# Antibody side chains at the surface of a TusA family protein

The target is a TusA family sulfurtransferase from an Armatimonadota bacterium: MTEIKADASLDCKGLLCPKPMVEMFKKMRGLIPGQILEVLSDDELAKKNIPDWCTKTGNEYLGFTEENKLLRFFVKKRA

The starting binder is an antibody Fv: VH: DVQLQESGPSLVKPSQTLSLTCSVTGDSITNGLWSWIRKFPGNRLEYMGYVTDKGVTAYNPSLKSRISITRDTSKNQYYLDLNSVTTEDTATYYCANEDFDYWGQGTLVTVSA VL: DIVLTQSPATLSVTPGNSVSLSCRASQSIFIALHWYQQKSHESPRLLIKFTSMRASGIPSRFSGSGSGTDFTLSINSVETEDFGMYFCQQVPDDYPTFGGGTKLEIK

This is the structural model for those sequences.
Amino acid sequence: MTEIKADASLDCKGLLCPKPMVEMFKKMRGLIPGQILEVLSDDELAKKNIPDWCTKTGNEYLGFTEENKLLRFFVKKRA
Amino acid sequence: DVQLQESGPSLVKPSQTLSLTCSVTGDSITNGLWSWIRKFPGNRLEYMGYVTDKGVTAYNPSLKSRISITRDTSKNQYYLDLNSVTTEDTATYYCANEDFDYWGQGTLVTVSA
Amino acid sequence: DIVLTQSPATLSVTPGNSVSLSCRASQSIFIALHWYQQKSHESPRLLIKFTSMRASGIPSRFSGSGSGTDFTLSINSVETEDFGMYFCQQVPDDYPTFGGGTKLEIK
């Protein structure tokens, strides 16, 4: 999975639940529908928690990439 | 140490534009989101809108195209303009920061002929 | 658009007793709900952020719970300074809205 261009980036490295979800709410509020947020994480639980957040909020989960223990999640702001 | 303070007229006539200023100290308005909220007689709060650190705005749909929120980063101020006011716009107006842990003292604006 | 319904509209309590205030969202907001206290002639005071996180300086007798659509603010052993209005606010990824409020008054 490559080539997704994010409109904004949120650094959640070192953060544990629920703090990444709080930061996602805050960052997403500043985006317009269709914009893509990249979320950086080093927490394996984010692989479950971020898709769950998307399901519960109605935002579109686009997937993640992983390189050298860095996870990059991509979330598209709902309409 | 963040402080917000509303200023502007306390009386506005119907059909005019209500214009308010929020002056911010202890933080830059280019950091995070900055909000306007109002409280009607009868203790109902209404979120009006915000301006972001990128200058993007979002407004309550009930205010439609009557509302404009702008900023002046050189003065560290952001502004509310509400057009075509009626007596139903009489309220106490507040500005607040992104986390809603800092609010201005509020300013009562009365819309009356 | 998300509607917050607070109940009851008015709650009378004798100081020292505990109370629970309800906020219901018309659709899921996950944990994105704040609680405020507002006394006469004062600005709103943030009590609880994101359902259960107590704001700085808020006494431990205030607590929040819930998820999805049903949220509760609890006040254990109400003190005389606690009387006033309480509002919930949803803070989703577009714009926030407020509930209609609950008035907490002395019985």

Heavy- and light-chain residues carry the prefixes H: and L:, while target residues have none. Numbering is sequential along each chain and follows no antibody scheme.

The site is largely helical. In the starting complex, the light chain covers a hydrophobic patch formed by Met21, Val22, Phe25 and Trp53 and reaches toward Lys77 and Arg78, while the heavy chain meets Lys26 and Arg29. All structures and effects on binding are computed, reflecting a prediction model's assessment of the interface rather than any measurement.

## 1. H:Glu98Ile/L:Phe50Met/L:Pro96Val

H:Glu98 lies against Lys26 and hydrogen-bonds to Arg29 through its backbone, L:Phe50 covers Val22 and Phe25, and L:Pro96 touches Arg29. The candidate is a poorer predicted binder than the start. It has no reliable pose, though losing both an aromatic ring and an acid near basic residues could be costly.

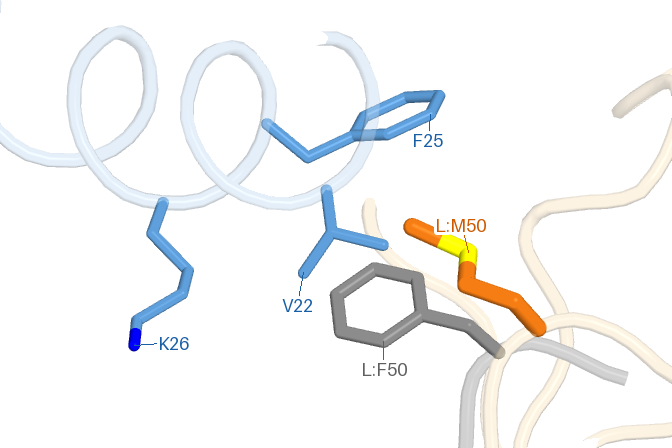
L:Phe50Met, overlaid on the earlier pose near Val22, Phe25 and Lys26, with the old side chain gray, the new one orange and target residues blue. Here and below, any dashes link polar atoms that lie close in one sampled model; the description keeps to bonds found in a majority of the models.

## 2. H:Asp99Ser/L:Ile31Met

H:Asp99 forms a salt bridge with Lys26, whereas L:Ile31 only grazes Pro18 and Phe25. Predicted affinity falls. The binder's placement is uncertain, but serine cannot replace the charge pairing, which may account for the decline.

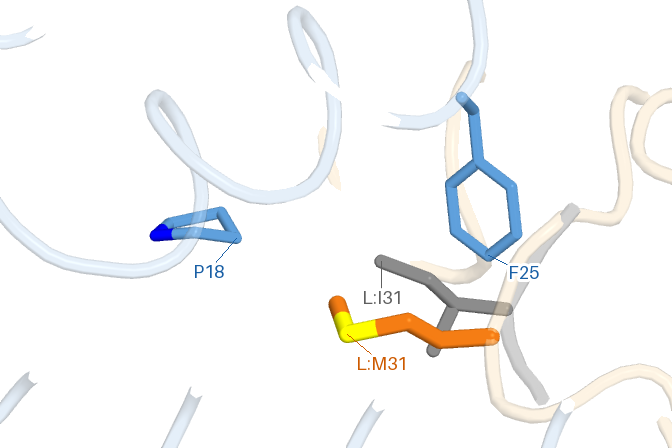
L:Ile31Met beside Pro18 and Phe25.

## 3. L:Ile31Val/L:Asp93Met/L:Asp94Trp

This candidate shortens the peripheral L:Ile31 and replaces two CDR-L3 acids that pair with Arg78. L:Asp93 also contacts Met28, Asn59 and Lys77. The result is a poorer predicted binder, without a dependable pose. Hydrophobic side chains probably suit this positively charged edge less well.

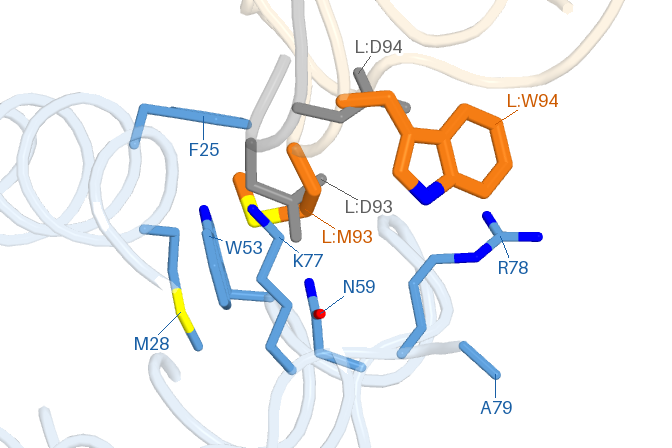
L:Asp93Met/L:Asp94Trp near Met28, Asn59, Lys77 and Arg78.

## 4. L:Phe50Met/L:Asp93Glu

Methionine again replaces the ring over Val22 and Phe25, and the acid linking Asn59, Lys77 and Arg78 gains one carbon. Predicted affinity drops, and the geometry is unresolved. Charge is preserved, so the lost ring or the longer reach may be responsible.

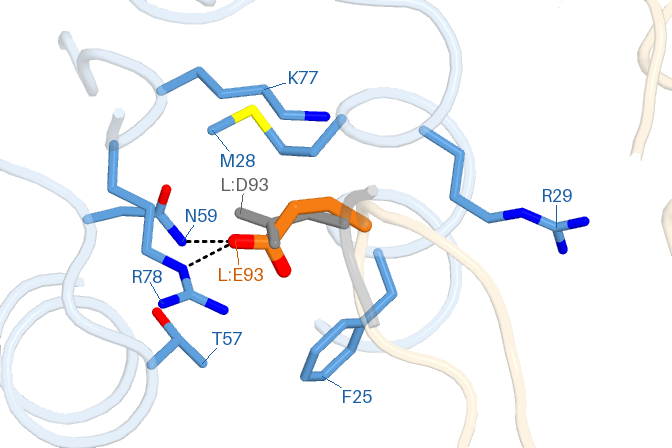
L:Asp93Glu near Met28, Asn59, Lys77 and Arg78.

## 5. H:Phe100Arg/L:Pro96Ser

Both original residues rest against Arg29. Replacing them gives a poorer predicted binder, so the starting sequence remains the best design so far. No trustworthy pose emerges, although a second arginine might repel Arg29, and serine offers it little packing surface.

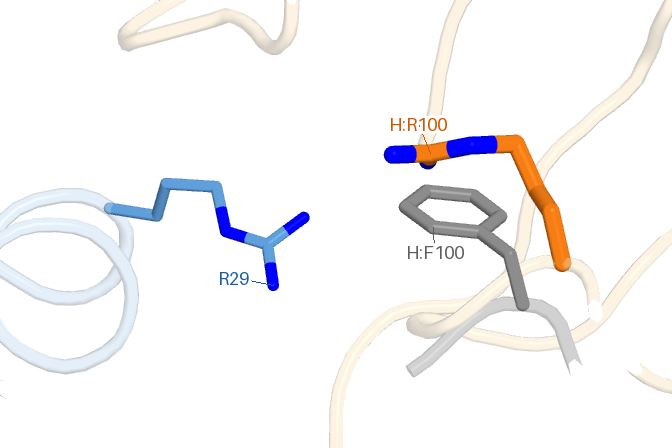
H:Phe100Arg beside Arg29.

## 6. L:Phe50Trp/L:Pro92Phe

L:Phe50 sits on Val22 and Phe25, while L:Pro92 makes only slight contact with Phe25 and Arg29. Predicted affinity rises sharply, and both mutations are carried forward.

L:Trp50 extends its coverage to Lys26, and L:Phe92 packs against Phe25 and Thr57. L:Asp94 gains a salt bridge to Lys77, although H:Glu98 loses its backbone bond to Arg29 and L:Asp93 leaves Met28 and Asn59. Fuller burial of Phe25 plausibly outweighs these losses, but the two rings' contributions cannot be separated.

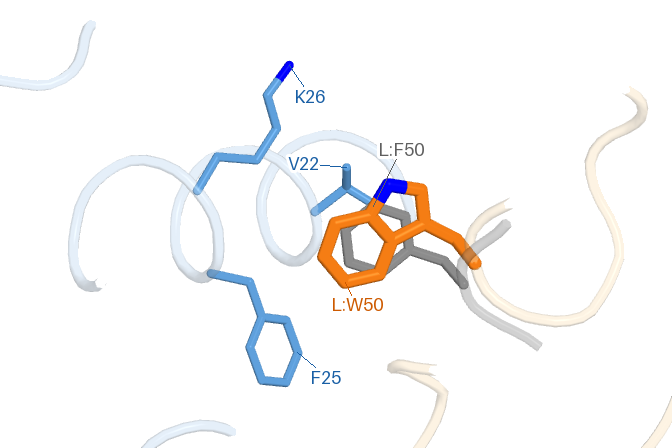
L:Phe50Trp beside Val22, Phe25 and Lys26.

## 7. L:Asp94Glu/L:Pro96Phe

L:Asp94 now pairs with Lys77, and L:Pro96 still touches Arg29. The candidate is a better predicted binder and becomes the best design so far. Both new residues keep these partners, while H:Tyr50 loses its hydrogen bond to the Arg29 backbone. A broader surface against the arginine, or a more flexible reach to the lysine, may explain the gain.

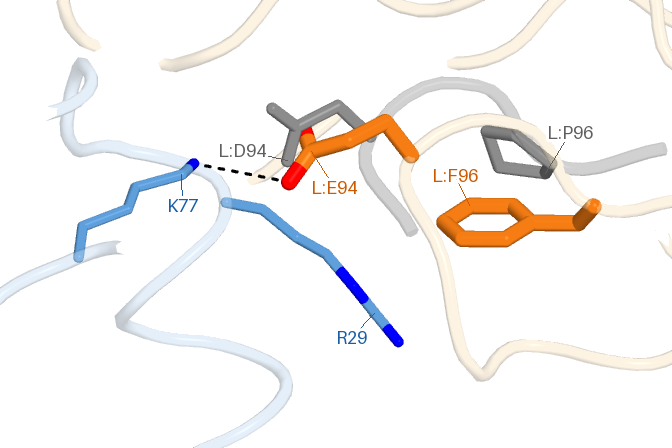
L:Asp94Glu/L:Pro96Phe with Arg29 and Lys77.

## 8. L:Phe30Met/L:Trp50Val/L:Phe96Asp

Three rings are exchanged: L:Phe30 on Phe25, Trp53 and Lys56, L:Trp50 on Val22 and Phe25, and L:Phe96 on Arg29. Predicted affinity falls steeply. L:Met30 shifts toward Met21 and L:Val50 toward Pro18, both leaving Phe25. L:Asp96 forms a salt bridge with Arg29, which apparently cannot compensate for the lost aromatic packing.

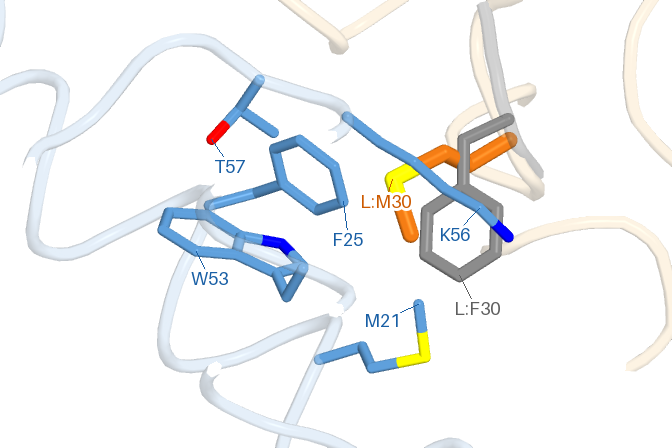
L:Phe30Met among Met21, Phe25, Trp53 and Lys56.

## 9. H:Thr52Ser/L:Phe30Tyr

H:Thr52 brushes Arg29 and Gly30, and L:Phe30 lies against Phe25, Trp53 and Lys56. Predicted affinity is essentially unchanged, and neither mutation is adopted here. H:Ser52 stays marginal, L:Tyr30 adds Met21, and H:Tyr50 regains its bond to the Arg29 backbone. The extra contacts bring no evident benefit.

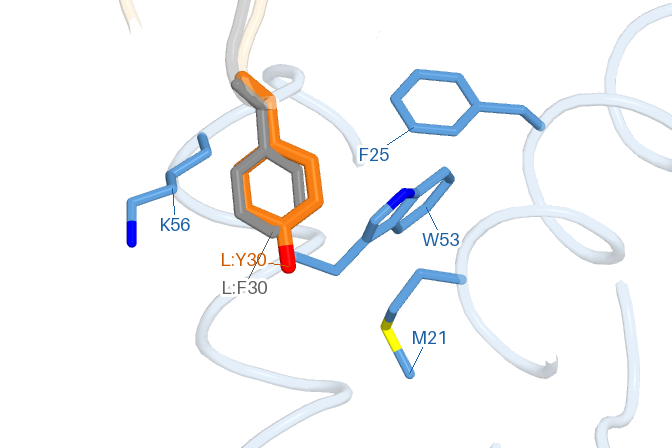
L:Phe30Tyr with Met21, Phe25, Trp53 and Lys56.

## 10. H:Val56Ile/L:Phe30Asp/L:Trp50Phe

H:Val56 skims Arg29, Gly30 and Ile32, while L:Phe30 and L:Trp50 flank Phe25. This combination is a much poorer predicted binder. H:Ile56 packs on Ile32 and L:Phe50 retains Val22 and Phe25, but L:Asp30 abandons Phe25 and Trp53, keeping only Lys56, now through a salt bridge. Putting a charge on the hydrophobic patch probably hurts, and the smaller ring at L:50 may also contribute.

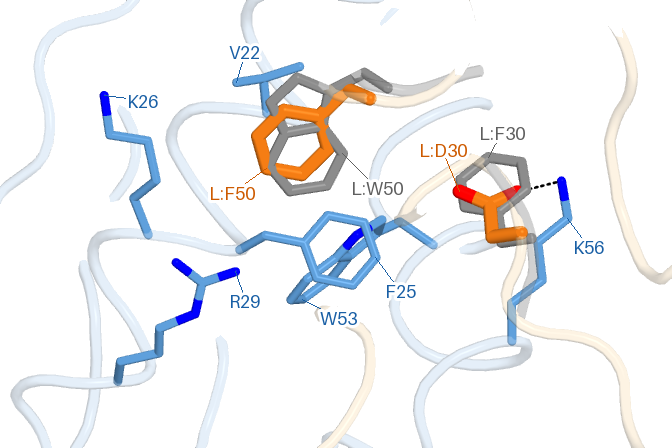
L:Trp50Phe/L:Phe30Asp near Val22, Phe25, Trp53 and Lys56.

## 11. H:Leu33Ile/H:Thr52Ser/L:Phe30Tyr

The mutations of candidate 9, at the Gly30 margin and the Phe25 patch, are joined by a change to H:Leu33, which lies against Arg29. Predicted affinity rises, and all three are retained.

H:Ile33 still packs on Arg29, and L:Tyr30 again adds Met21. Arg29 gains a salt bridge from H:Glu98 and a backbone bond from H:Tyr50 while losing a hydrogen bond to the L:Val91 backbone, and L:Ile31 settles on Pro18. Only H:Leu33Ile distinguishes this candidate from candidate 9, so it makes the difference in this background, perhaps by positioning Arg29 for the acid.

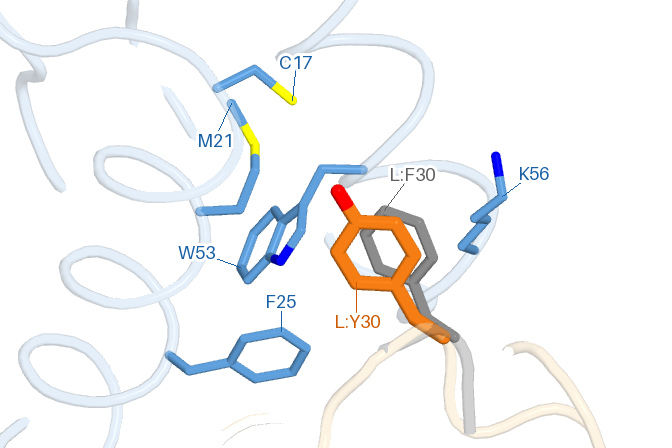
L:Phe30Tyr near Cys17, Met21, Phe25, Trp53 and Lys56.

## 12. H:Ile33Pro/H:Val56Phe

H:Ile33 supports Arg29, and H:Val56 now packs against Gly30 and Ile32. A much poorer predicted binder results. H:Pro33 keeps Arg29, but H:Phe56 holds only Ile32. The L:Val91 bond returns, while the salt bridges from H:Glu98 to Arg29 and L:Glu94 to Arg78 disappear. Proline's rigidity or the larger ring may disturb the fit.

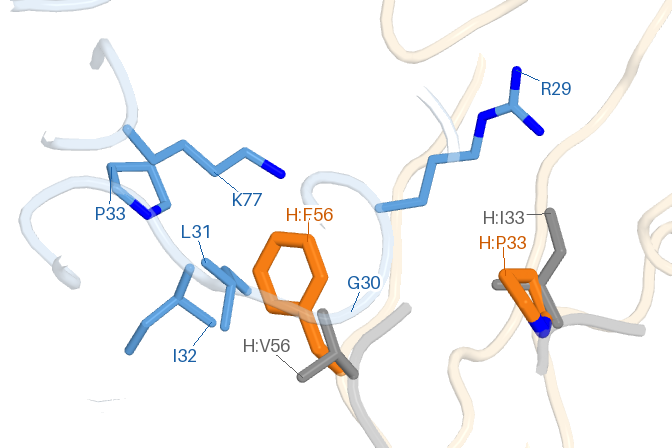
H:Val56Phe/H:Ile33Pro near Arg29, Gly30 and Ile32.

## 13. L:Tyr30Phe/L:Val91Leu

L:Tyr30 spans Met21, Phe25, Trp53 and Lys56, whereas L:Val91 scarcely reaches Phe25 and Arg29. Predicted affinity declines. The replacements keep the same contacts, yet H:Glu98 loses its bridge to Arg29. Leucine's bulk could disturb that arginine, but the contacts do not establish which mutation is responsible.

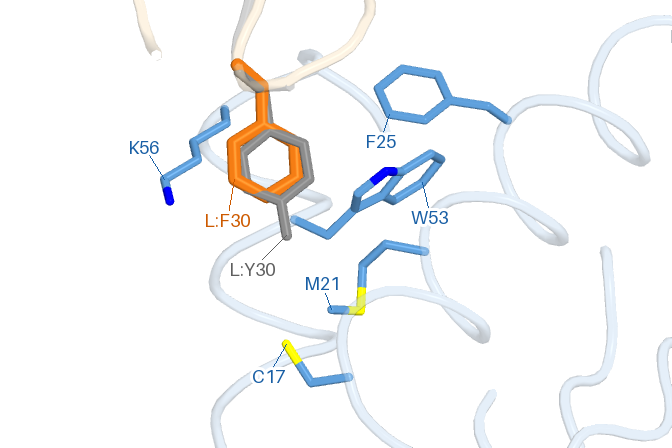
L:Tyr30Phe with Met21, Phe25, Trp53 and Lys56.

## 14. H:Asp99Pro/L:Tyr30Glu/L:Phe96Tyr

These mutations alter the acid paired with Lys26, the ring spanning the hydrophobic patch and the ring against Arg29. Predicted affinity falls substantially. H:Pro99 has no stable partner, L:Glu30 bridges to Lys56 but gives up Met21 and Trp53, and L:Glu94 loses Arg78. New hydrogen bonds to Arg29 from L:Tyr96, H:Tyr47 and the L:Glu94 backbone seem insufficient to offset these losses.

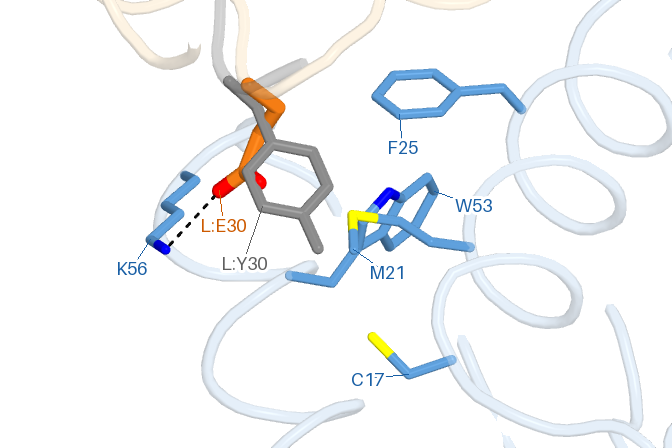
L:Tyr30Glu near Met21, Phe25, Trp53 and Lys56.

## 15. H:Tyr50Trp/H:Glu98Lys/L:Phe96Thr

All three original residues engage Arg29: H:Tyr50 by packing and a bond to its backbone, H:Glu98 by a salt bridge, and L:Phe96 by packing. The candidate is a far poorer predicted binder. H:Trp50 moves to Gly30, H:Lys98 finds no lasting contact, and L:Thr96 only grazes the arginine. Arg78 also switches from L:Glu94 to L:Asp93. Dismantling the pocket around Arg29 is the likely cause.

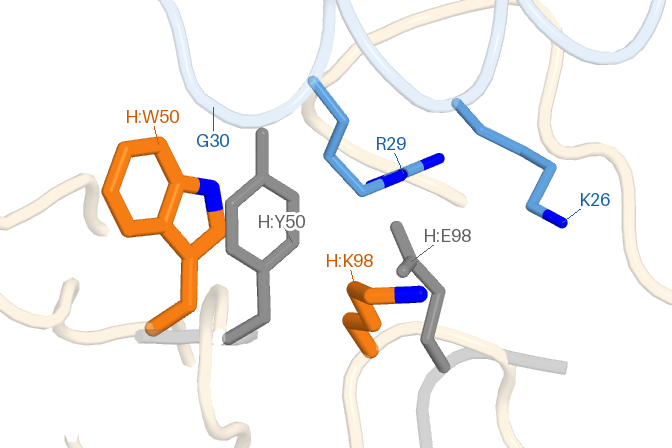
H:Tyr50Trp/H:Glu98Lys near Lys26, Arg29 and Gly30.

## The resulting design

Candidate 11 is the best overall, a far better predicted binder than the start, with a confidently modelled interface. It carries H:Leu33Ile/H:Thr52Ser/L:Phe30Tyr/L:Phe50Trp/L:Pro92Phe/L:Asp94Glu/L:Pro96Phe.

Its sequence is: VH: DVQLQESGPSLVKPSQTLSLTCSVTGDSITNGIWSWIRKFPGNRLEYMGYVSDKGVTAYNPSLKSRISITRDTSKNQYYLDLNSVTTEDTATYYCANEDFDYWGQGTLVTVSA VL: DIVLTQSPATLSVTPGNSVSLSCRASQSIYIALHWYQQKSHESPRLLIKWTSMRASGIPSRFSGSGSGTDFTLSINSVETEDFGMYFCQQVFDEYFTFGGGTKLEIK

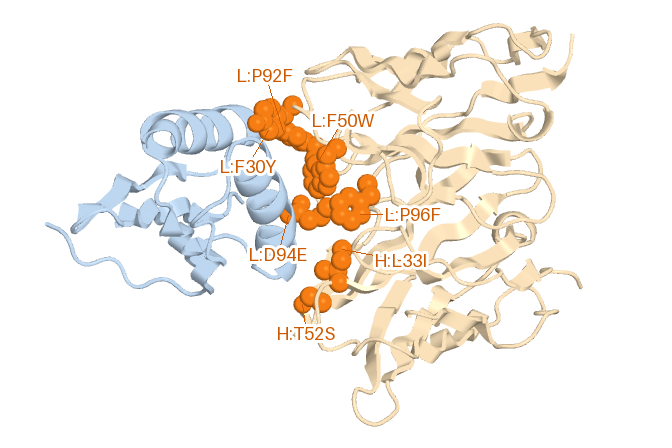
The whole final complex, with the target pale blue, the binder pale orange and side chains that differ from the start as orange spheres.

## What the target asks of a binder

The predictions favor aromatic rings around Phe25: tyrosine or phenylalanine at L:30, also covering Trp53, tryptophan at L:50, reaching Val22 and Lys26, and phenylalanine at L:92, beside Thr57. At Arg29 they favor a pocket of H:Ile33, H:Tyr50 and L:Phe96, with H:Glu98 supplying the opposite charge. Acids also suit the basic rim, where H:Asp99 meets Lys26 and L:Glu94 meets Lys77 and Arg78.

Most of these preferences rest on combined mutations, so individual assignments remain tentative. On that evidence, the changes to avoid are shrinking the aromatic residues, removing or reversing the acidic charges, and placing proline at H:33 or H:99. Every candidate that trades a ring at L:30 or L:96 for an acid gains a salt bridge, yet is a much poorer predicted binder.